# A minibinder for a PemK/MazF family toxin

The target is a PemK/MazF family toxin from a type II toxin-antitoxin system of Actinomycetota. Its binding site is a largely nonpolar helical surface, bordered by charged side chains and adjoining loop and strand segments.

Target sequence: MPRSVVVALVMRTARGIPTEVRLDNADGMPRECAISFDNLRTVPKALLVDRIAVLSRSRLSEVCAALDFALGC

Starting binder, 90 residues: MSPMVRKIAEILTILILFLDNGYLDVPGFDRLIERFIDSIKEHIKDMPKEILEEFLDFFKRLREHRDELGKKAQEKIEEIIKALEEEIGS

Backbone model:
């Protein structure tokens, strides 16, 4: 089992670009924010302490579009 | 390892989560897989063997679920498996 995991950063302010997925209270987030797929990081697994939300199918589709765009850059 | 090869390898870990959780019928997944395959083909000569082996393992697992994917994605999956096997064996 790997000691590290790849994560995408969640930003307080959306830049409004195609590699972001915006989240809000309907997603279970405490405030509006954006996942950035331009900023993938490898971090120690031990830093993942709580799961606060789970993405809907609609958001998963947005993730696909964001990753598709990131691969085109 | 180039920044693009690193990005492709990092995206693989997200795609493995889709596969592990059975999110193969999410709209846009087929298109993403097709783009992912194209990106691998473009950079295949620059990829370390262990990265190539991780991609091959992923696509062999994904092939077991090909009926959940569009026909073009199915065809490209067979193509990339062959290309990865050839590159690993060269």
């Amino acid at each position: 089992m790997p000691r590290s995991v790849v994560v995408a950063l969640v930003m307080r302010t959306a830049r409004g670009i195609p590699t972001e997925v915006r989240l809000d209270n309907a997603d279970g987030m405490p405030r509006e924010c954006a996942i950035s797929f331009d900023n993938l990081r490898t971090v120690p697994k031990a830093l993942l302490v709580d799961r606060i939300a789970v993405l809907s199918r609609s958001r998963l589709s947005e993730v696909c579009a964001a990753l598709d765009f990131a691969l085109g850059c | 390892m180039s920044p693009m090869v690193r990005k492709i390898a990092e995206i693989l870990t997200i795609l493995i989560l889709f596969l592990d959780n059975g999110y193969l019928d999410v709209p846009g997944f087929d298109r993403l897989i097709e783009r992912f395959i194209d990106s691998i083909k473009e950079h295949i000569k620059d990829m370390p063997k262990e990265i190539l082996e991780e991609f091959l393992d992923f696509f062999k697992r994904l092939r077991e679920h090909r009926d959940e994917l569009g026909k073009k994605a199915q065809e490209k999956i067979e193509e990339i498996i062959k290309a990865l096997e050839e590159e690993i064996g060269s």

All structures and binding effects described here are computed, not measured.

The target's helical surface presents Leu60, Cys64, Leu67, Ala70 and Leu71, with Arg57, Ser61 and Asp68 alongside. Nearby lie Phe37 and Leu40 in a loop and Val6 in a strand. The binder meets this site with its first two helices and the loop between them. Each round modifies the current lead, initially the starting binder, and is judged against it.

## Round 1: Tyr23Gln + Phe29Trp + Arg35Trp

The binder's loop residue Tyr23 rests on target Leu60. In helix 2, Phe29 touches target Cys64, while Arg35 lies against Leu71 and forms a salt bridge with Asp68. With all three replaced, predicted binding strength shrinks sharply, and no reliable pose emerges. The lost charge pair and the added bulk are plausible causes, but their effects cannot be separated.

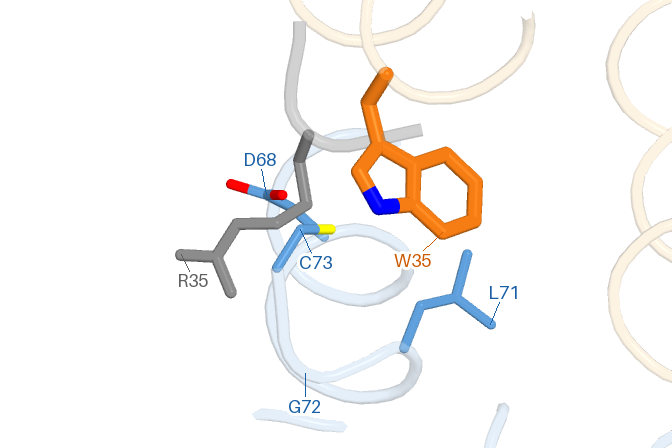
Arg35Trp near target Asp68 and Leu71, with the old side chain gray, the new one orange and target residues blue. Dashes in these pictures mark polar contacts in a single prediction; a bond that most other predictions lack is treated as absent in the text.

## Round 2: Val26Ala

Val26, in the binder's loop, packs against target Leu60 and Ser61. In silico, Val26Ala should lower affinity, and the binder's placement becomes uncertain. Alanine lacks valine's branching methyl groups and probably leaves this patch underfilled.

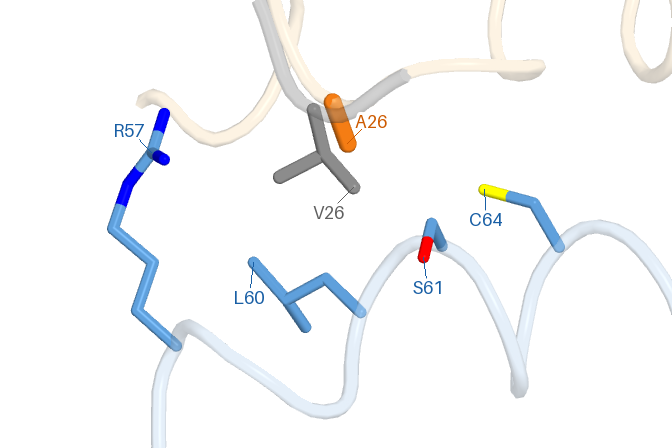
Val26Ala near target Arg57, Leu60, Ser61 and Cys64.

## Round 3: Glu10Asp + Pro27Gln + Leu32Lys

Glu10 in helix 1 touches target Val6 and Leu40, the loop's Pro27 sits against target Ser61, and Leu32 in helix 2 covers target Cys64, Leu67 and Asp68. Relative to the current lead, this variant greatly reduces modelled binding and yields no dependable complex. Burying lysine's charge on a mostly nonpolar patch could be costly, although the other substitutions may contribute.

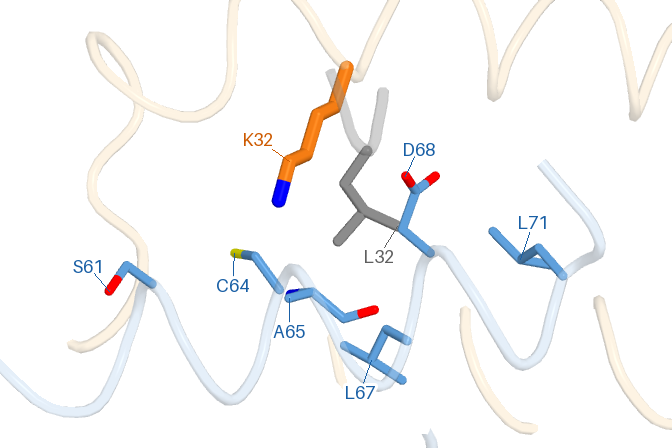
Leu32Lys near target Cys64, Leu67 and Asp68.

## Round 4: Ile11Arg

Ile11 in helix 1 nestles against target Leu67 and Leu71. The variant's affinity is estimated to be far lower than that of the current lead, with no well-defined binding mode. Leucines offer a guanidinium group neither a countercharge nor side-chain hydrogen bonds, so arginine probably loses its water without compensation.

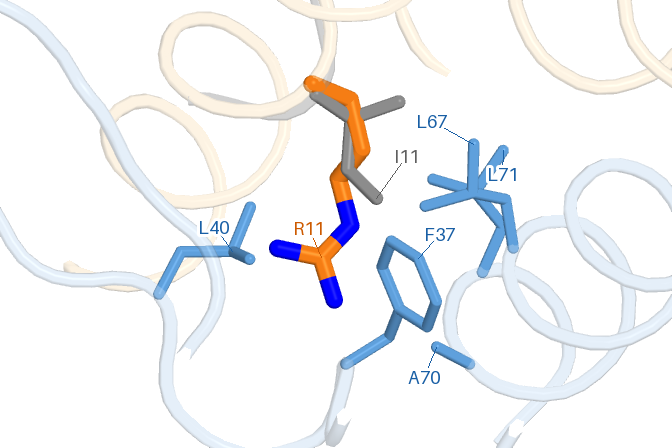
Ile11Arg near target Leu67, Ala70 and Leu71.

## Round 5: Thr13Gln

Thr13 in helix 1 touches target Val6. The Thr13Gln variant is predicted to bind better and becomes the current lead. Glutamine touches the same valine, so the contacts do not explain the gain. One possibility is that it suits a helix better than β-branched threonine does.

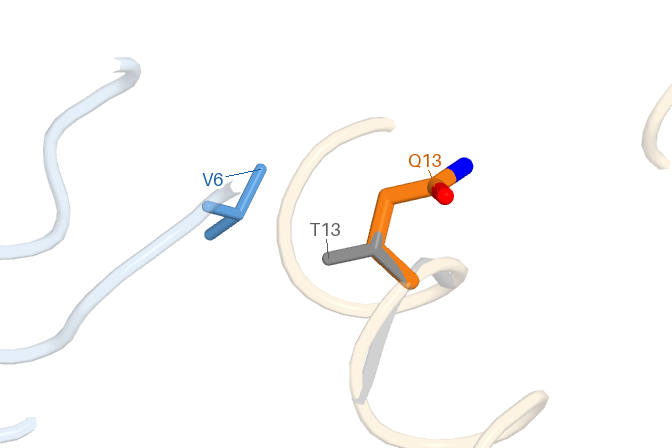
Thr13Gln beside target Val6.

## Round 6: Tyr23Phe + Leu32Trp

The binder's Tyr23 lies on target Leu60, and its Leu32 on target Cys64, Leu67 and Asp68. Where both substitutions are made, computed affinity falls steeply and the pose is unresolved. Removing a hydroxyl is the milder change, so crowding by tryptophan is the likelier cause, though neither is tested alone.

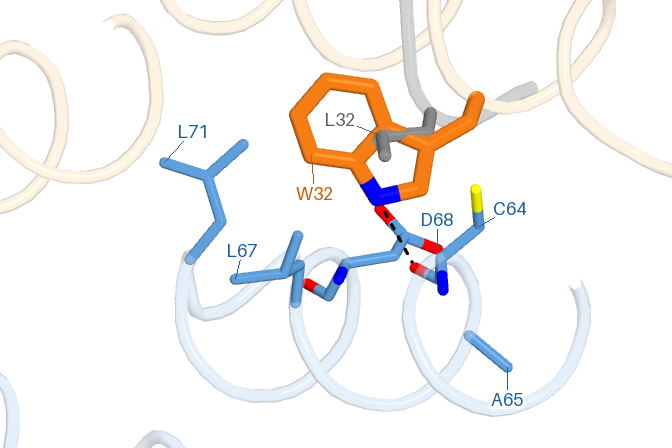
Leu32Trp near target Cys64, Leu67, Asp68 and Leu71.

## Round 7: Phe36Ile

Phe36 in helix 2 leans on target Leu71. For the Phe36Ile variant, predicted binding strength persists at about the same level, and the current lead stays. Isoleucine keeps the Leu71 contact, while the binder's Arg35 gains packing against target Asp68. An aromatic ring appears dispensable here.

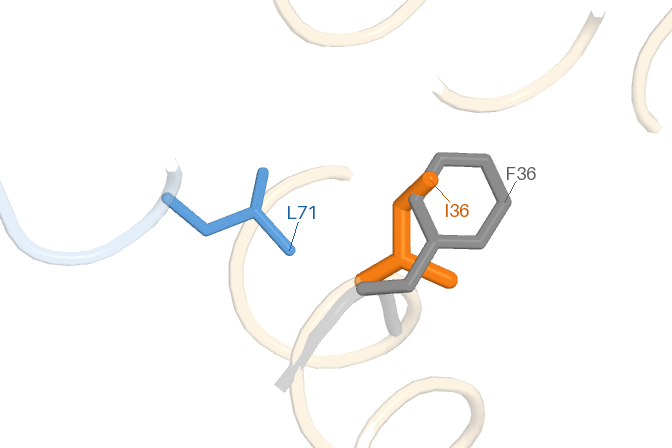
Phe36Ile beside target Leu71.

## Round 8: Ile14Val

Ile14 in helix 1 spans target Phe37, Leu40 and Leu67. In silico, Ile14Val should lower affinity. Valine retains Leu67 but no longer reaches Phe37 or Leu40. Being one carbon shorter, it probably fails to bridge the target's helix and loop.

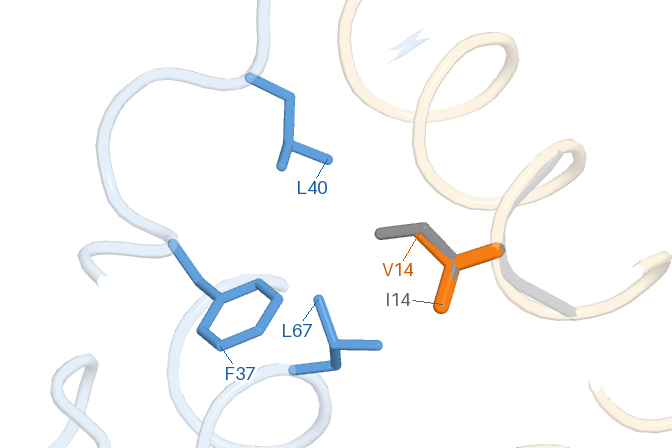
Ile14Val near target Phe37, Leu40 and Leu67.

## Round 9: Pro27Val

The binder's Pro27 packs against target Ser61 and forms a backbone hydrogen bond with it. Pro27Val does essentially nothing to modelled binding and is not retained. Valine loses the packing but keeps the hydrogen bond, suggesting that the main chain matters more here than the proline ring.

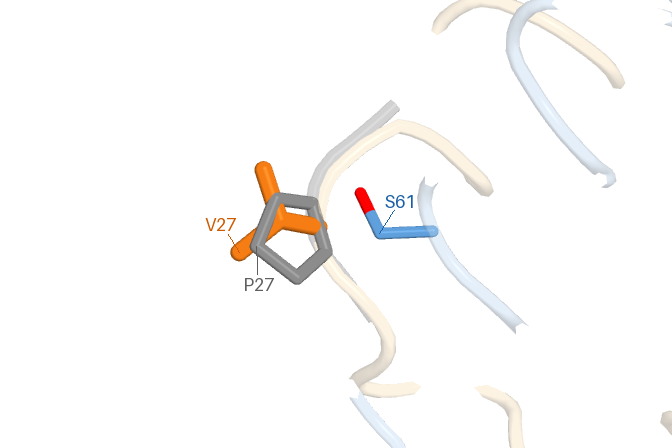
Pro27Val beside target Ser61.

## Round 10: Glu10Gln + Lys41Leu

The binder's Glu10 lies against target Val6 and Leu40, whereas its Lys41, in helix 2, has no lasting target contact. This variant's affinity is estimated to be higher than that of the current lead, and both substitutions are carried forward.

Gln10 preserves the packing and adds a hydrogen bond to the backbone of Leu40. Unlike a carboxylate, its amide can donate to a backbone carbonyl, which is a plausible source of the gain. Leu41 makes no steady contact, but an indirect contribution cannot be excluded.

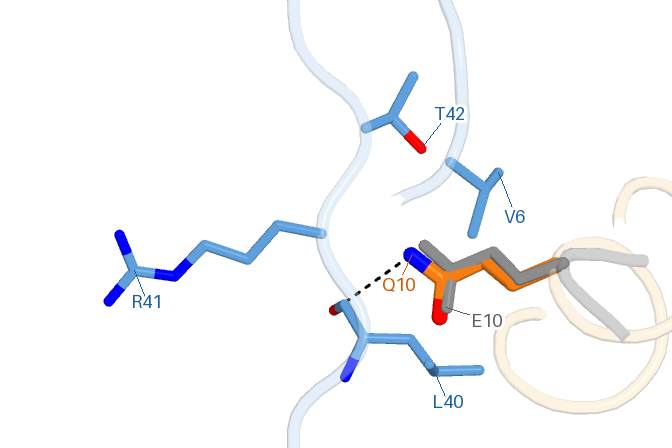
Glu10Gln near target Val6, Leu40, Arg41 and Thr42.

## Round 11: Ile14Leu + Leu32Gly + Arg35Glu

The binder's Ile14 touches target Phe37, Leu40 and Leu67, and its Leu32 covers Cys64, Leu67 and Asp68. Its Arg35 pairs with Asp68 and rests on Leu71. The variant is predicted to bind much worse and has no credible pose. Glycine removes a packing side chain and tends to weaken helices, while glutamate may repel Asp68. The individual effects, including that of Ile14Leu, remain unknown.

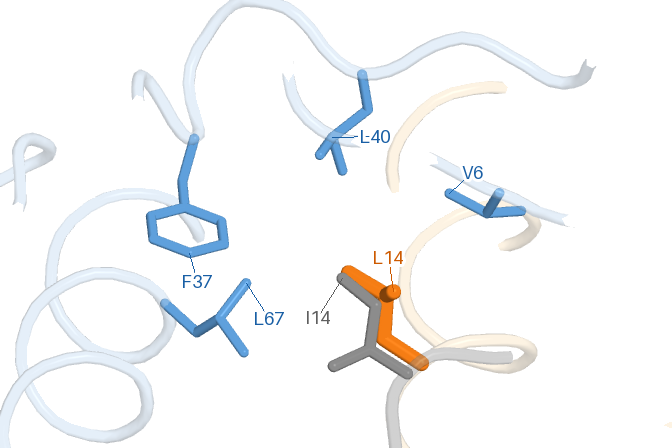
Ile14Leu near target Phe37, Leu40 and Leu67.

## Round 12: Lys7Tyr

Lys7 in helix 1 hydrogen-bonds to the backbone of target Ala70. Where Lys7Tyr is made, computed affinity climbs, giving a new current lead. Tyrosine hydrogen-bonds to the backbone of target Phe37 instead, and packs against Leu40 and Ala70. It probably suits this junction because its ring covers nonpolar surface while its hydroxyl reaches a polar partner.

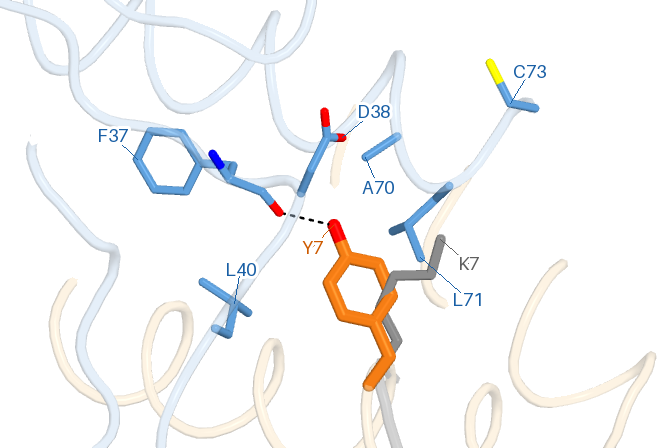
Lys7Tyr near target Phe37, Leu40, Ala70 and Leu71.

## Round 13: Met1Pro

Met1, at the binder's amino terminus, has no persistent contact with the target. Predicted binding strength holds roughly steady for Met1Pro, which is not adopted. Proline also stays clear of the target, as expected for a position outside the interface.

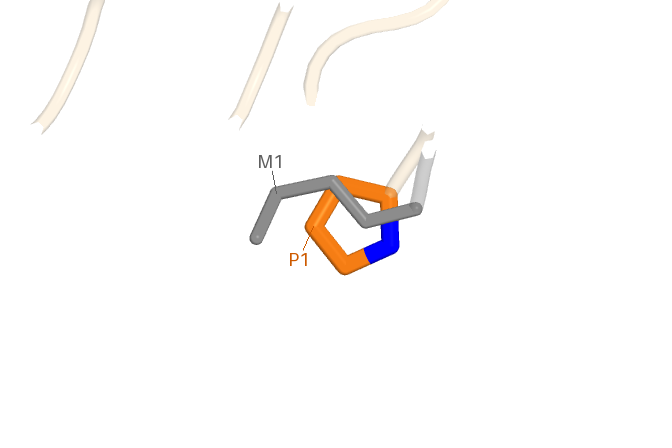
Met1Pro, with no target residue close enough to be drawn.

## Round 14: Val26Tyr + Leu32Trp

The binder's Val26 meets target Leu60 and Ser61, and its Leu32 meets Cys64, Leu67 and Asp68. In silico, this pair should lower affinity drastically, and no convincing complex forms. Both substitutions put large rings where compact aliphatic groups sat, so either may hold the surfaces apart.

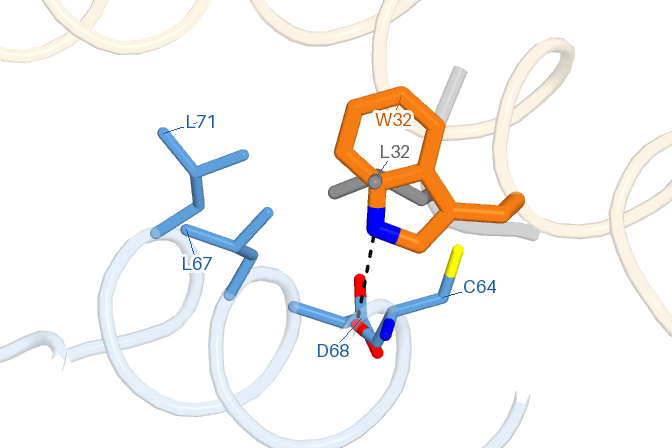
Leu32Trp near target Cys64, Leu67, Asp68 and Leu71.

## Round 15: Tyr7Trp + Leu32Gln

The binder's Tyr7 hydrogen-bonds to target Phe37 and packs on Leu40 and Ala70, while its Leu32 covers Cys64, Leu67 and Asp68. Replacing both severely reduces modelled binding and leaves the docking uncertain. Tryptophan lacks the tyrosine hydroxyl, and glutamine brings a polar amide to a mostly nonpolar patch. Either could account for the loss.

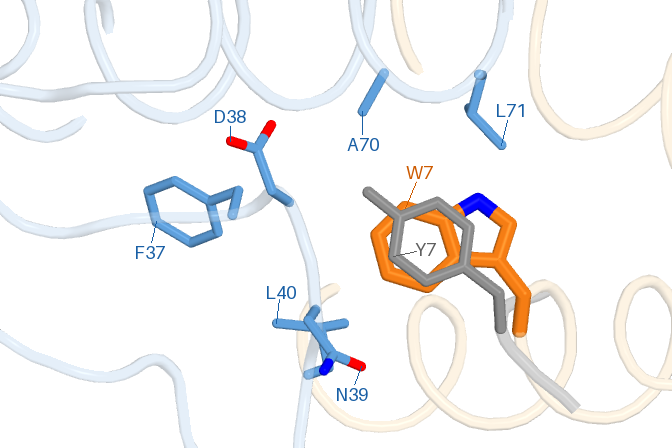
Tyr7Trp near target Phe37, Asp38, Leu40 and Ala70.

## Round 16: Met4Arg

Met4, early in helix 1, only grazes target Leu71. The Met4Arg variant's affinity is estimated to be close to that of the current lead, which is kept. Arginine packs against Leu71 and hydrogen-bonds to its backbone. At this peripheral position, the new bond may merely replace bonds to water.

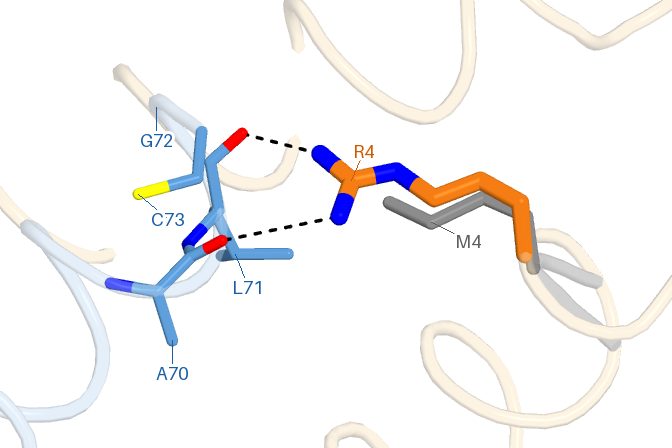
Met4Arg near target Ala70, Leu71, Gly72 and Cys73.

## Round 17: Tyr23Leu + Phe36His + Glu68Lys

The binder's Tyr23 touches target Leu60, and its Phe36 touches target Leu71. Its Glu68, in helix 3, has no steady target contact. The variant is predicted to bind better and becomes the current lead.

Leu23 and His36 keep their predecessors' partners, and Lys68 remains outside the interface. Elsewhere, the binder's Tyr7 gains contact with target Leu71, while Ile14 loses target Phe37 and Phe18 loses target Val63. The interface may have settled differently, but these shifts do not clearly explain the gain, and no single substitution can be credited.

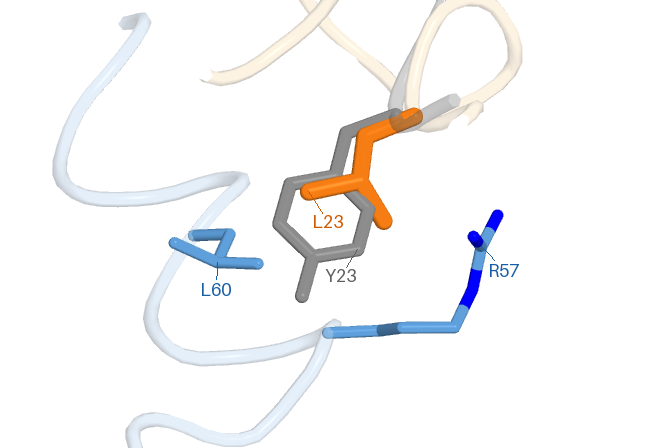
Tyr23Leu near target Arg57 and Leu60.

## The final design

The best design overall carries Lys7Tyr + Glu10Gln + Thr13Gln + Tyr23Leu + Phe36His + Lys41Leu + Glu68Lys. It is predicted to bind far better than the starting binder, with a confidently modelled interface in which Gln10 also hydrogen-bonds to target Thr42.

Final sequence: MSPMVRYIAQILQILILFLDNGLLDVPGFDRLIERHIDSILEHIKDMPKEILEEFLDFFKRLREHRDKLGKKAQEKIEEIIKALEEEIGS

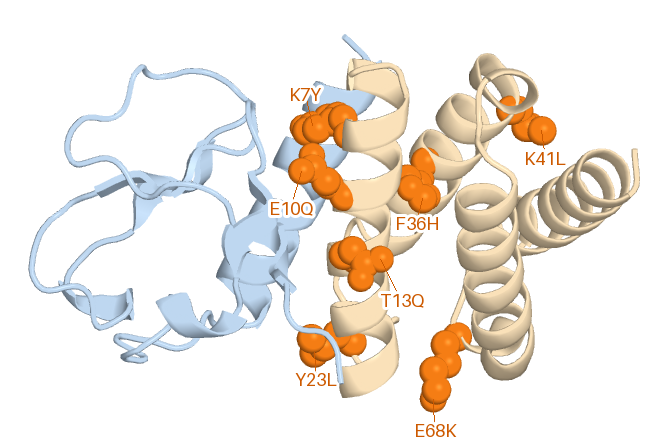
The final complex, with the target pale blue, the binder pale orange and side chains that differ from the start as orange spheres.

## What this target wants from a binder

The predictions favor a closely fitted nonpolar core. The binder's Ile11 covers target Leu67 and Leu71, Ile14 bridges Leu40 and Leu67, and Val26 meets Leu60 and Ser61. Phe18, Phe29 and Leu32 surround target Cys64. Leucine looks the safest choice at position 32: every variant replacing it fares far worse, although each also carries other substitutions.

Around that core, the predictions favor neutral side chains that can both pack and hydrogen-bond: tyrosine at binder position 7 and, less certainly, glutamine at 10, both reaching the backbone of the target's loop. Glutamine is also preferred at 13, beside target Val6. The final model retains salt bridges from binder Asp25 to target Arg57 and from binder Arg31 and Arg35 to target Asp68, though none is tested in isolation. Binder positions 1, 4, 27 and 36 tolerate some variation, and leucine serves at 23.

The clearest things to avoid are arginine at position 11 and smaller side chains at 14 or 26. The combined substitutions also caution against bulky rings at 26 or 32, polar residues or glycine at 32, and loss of the positive charge at 35.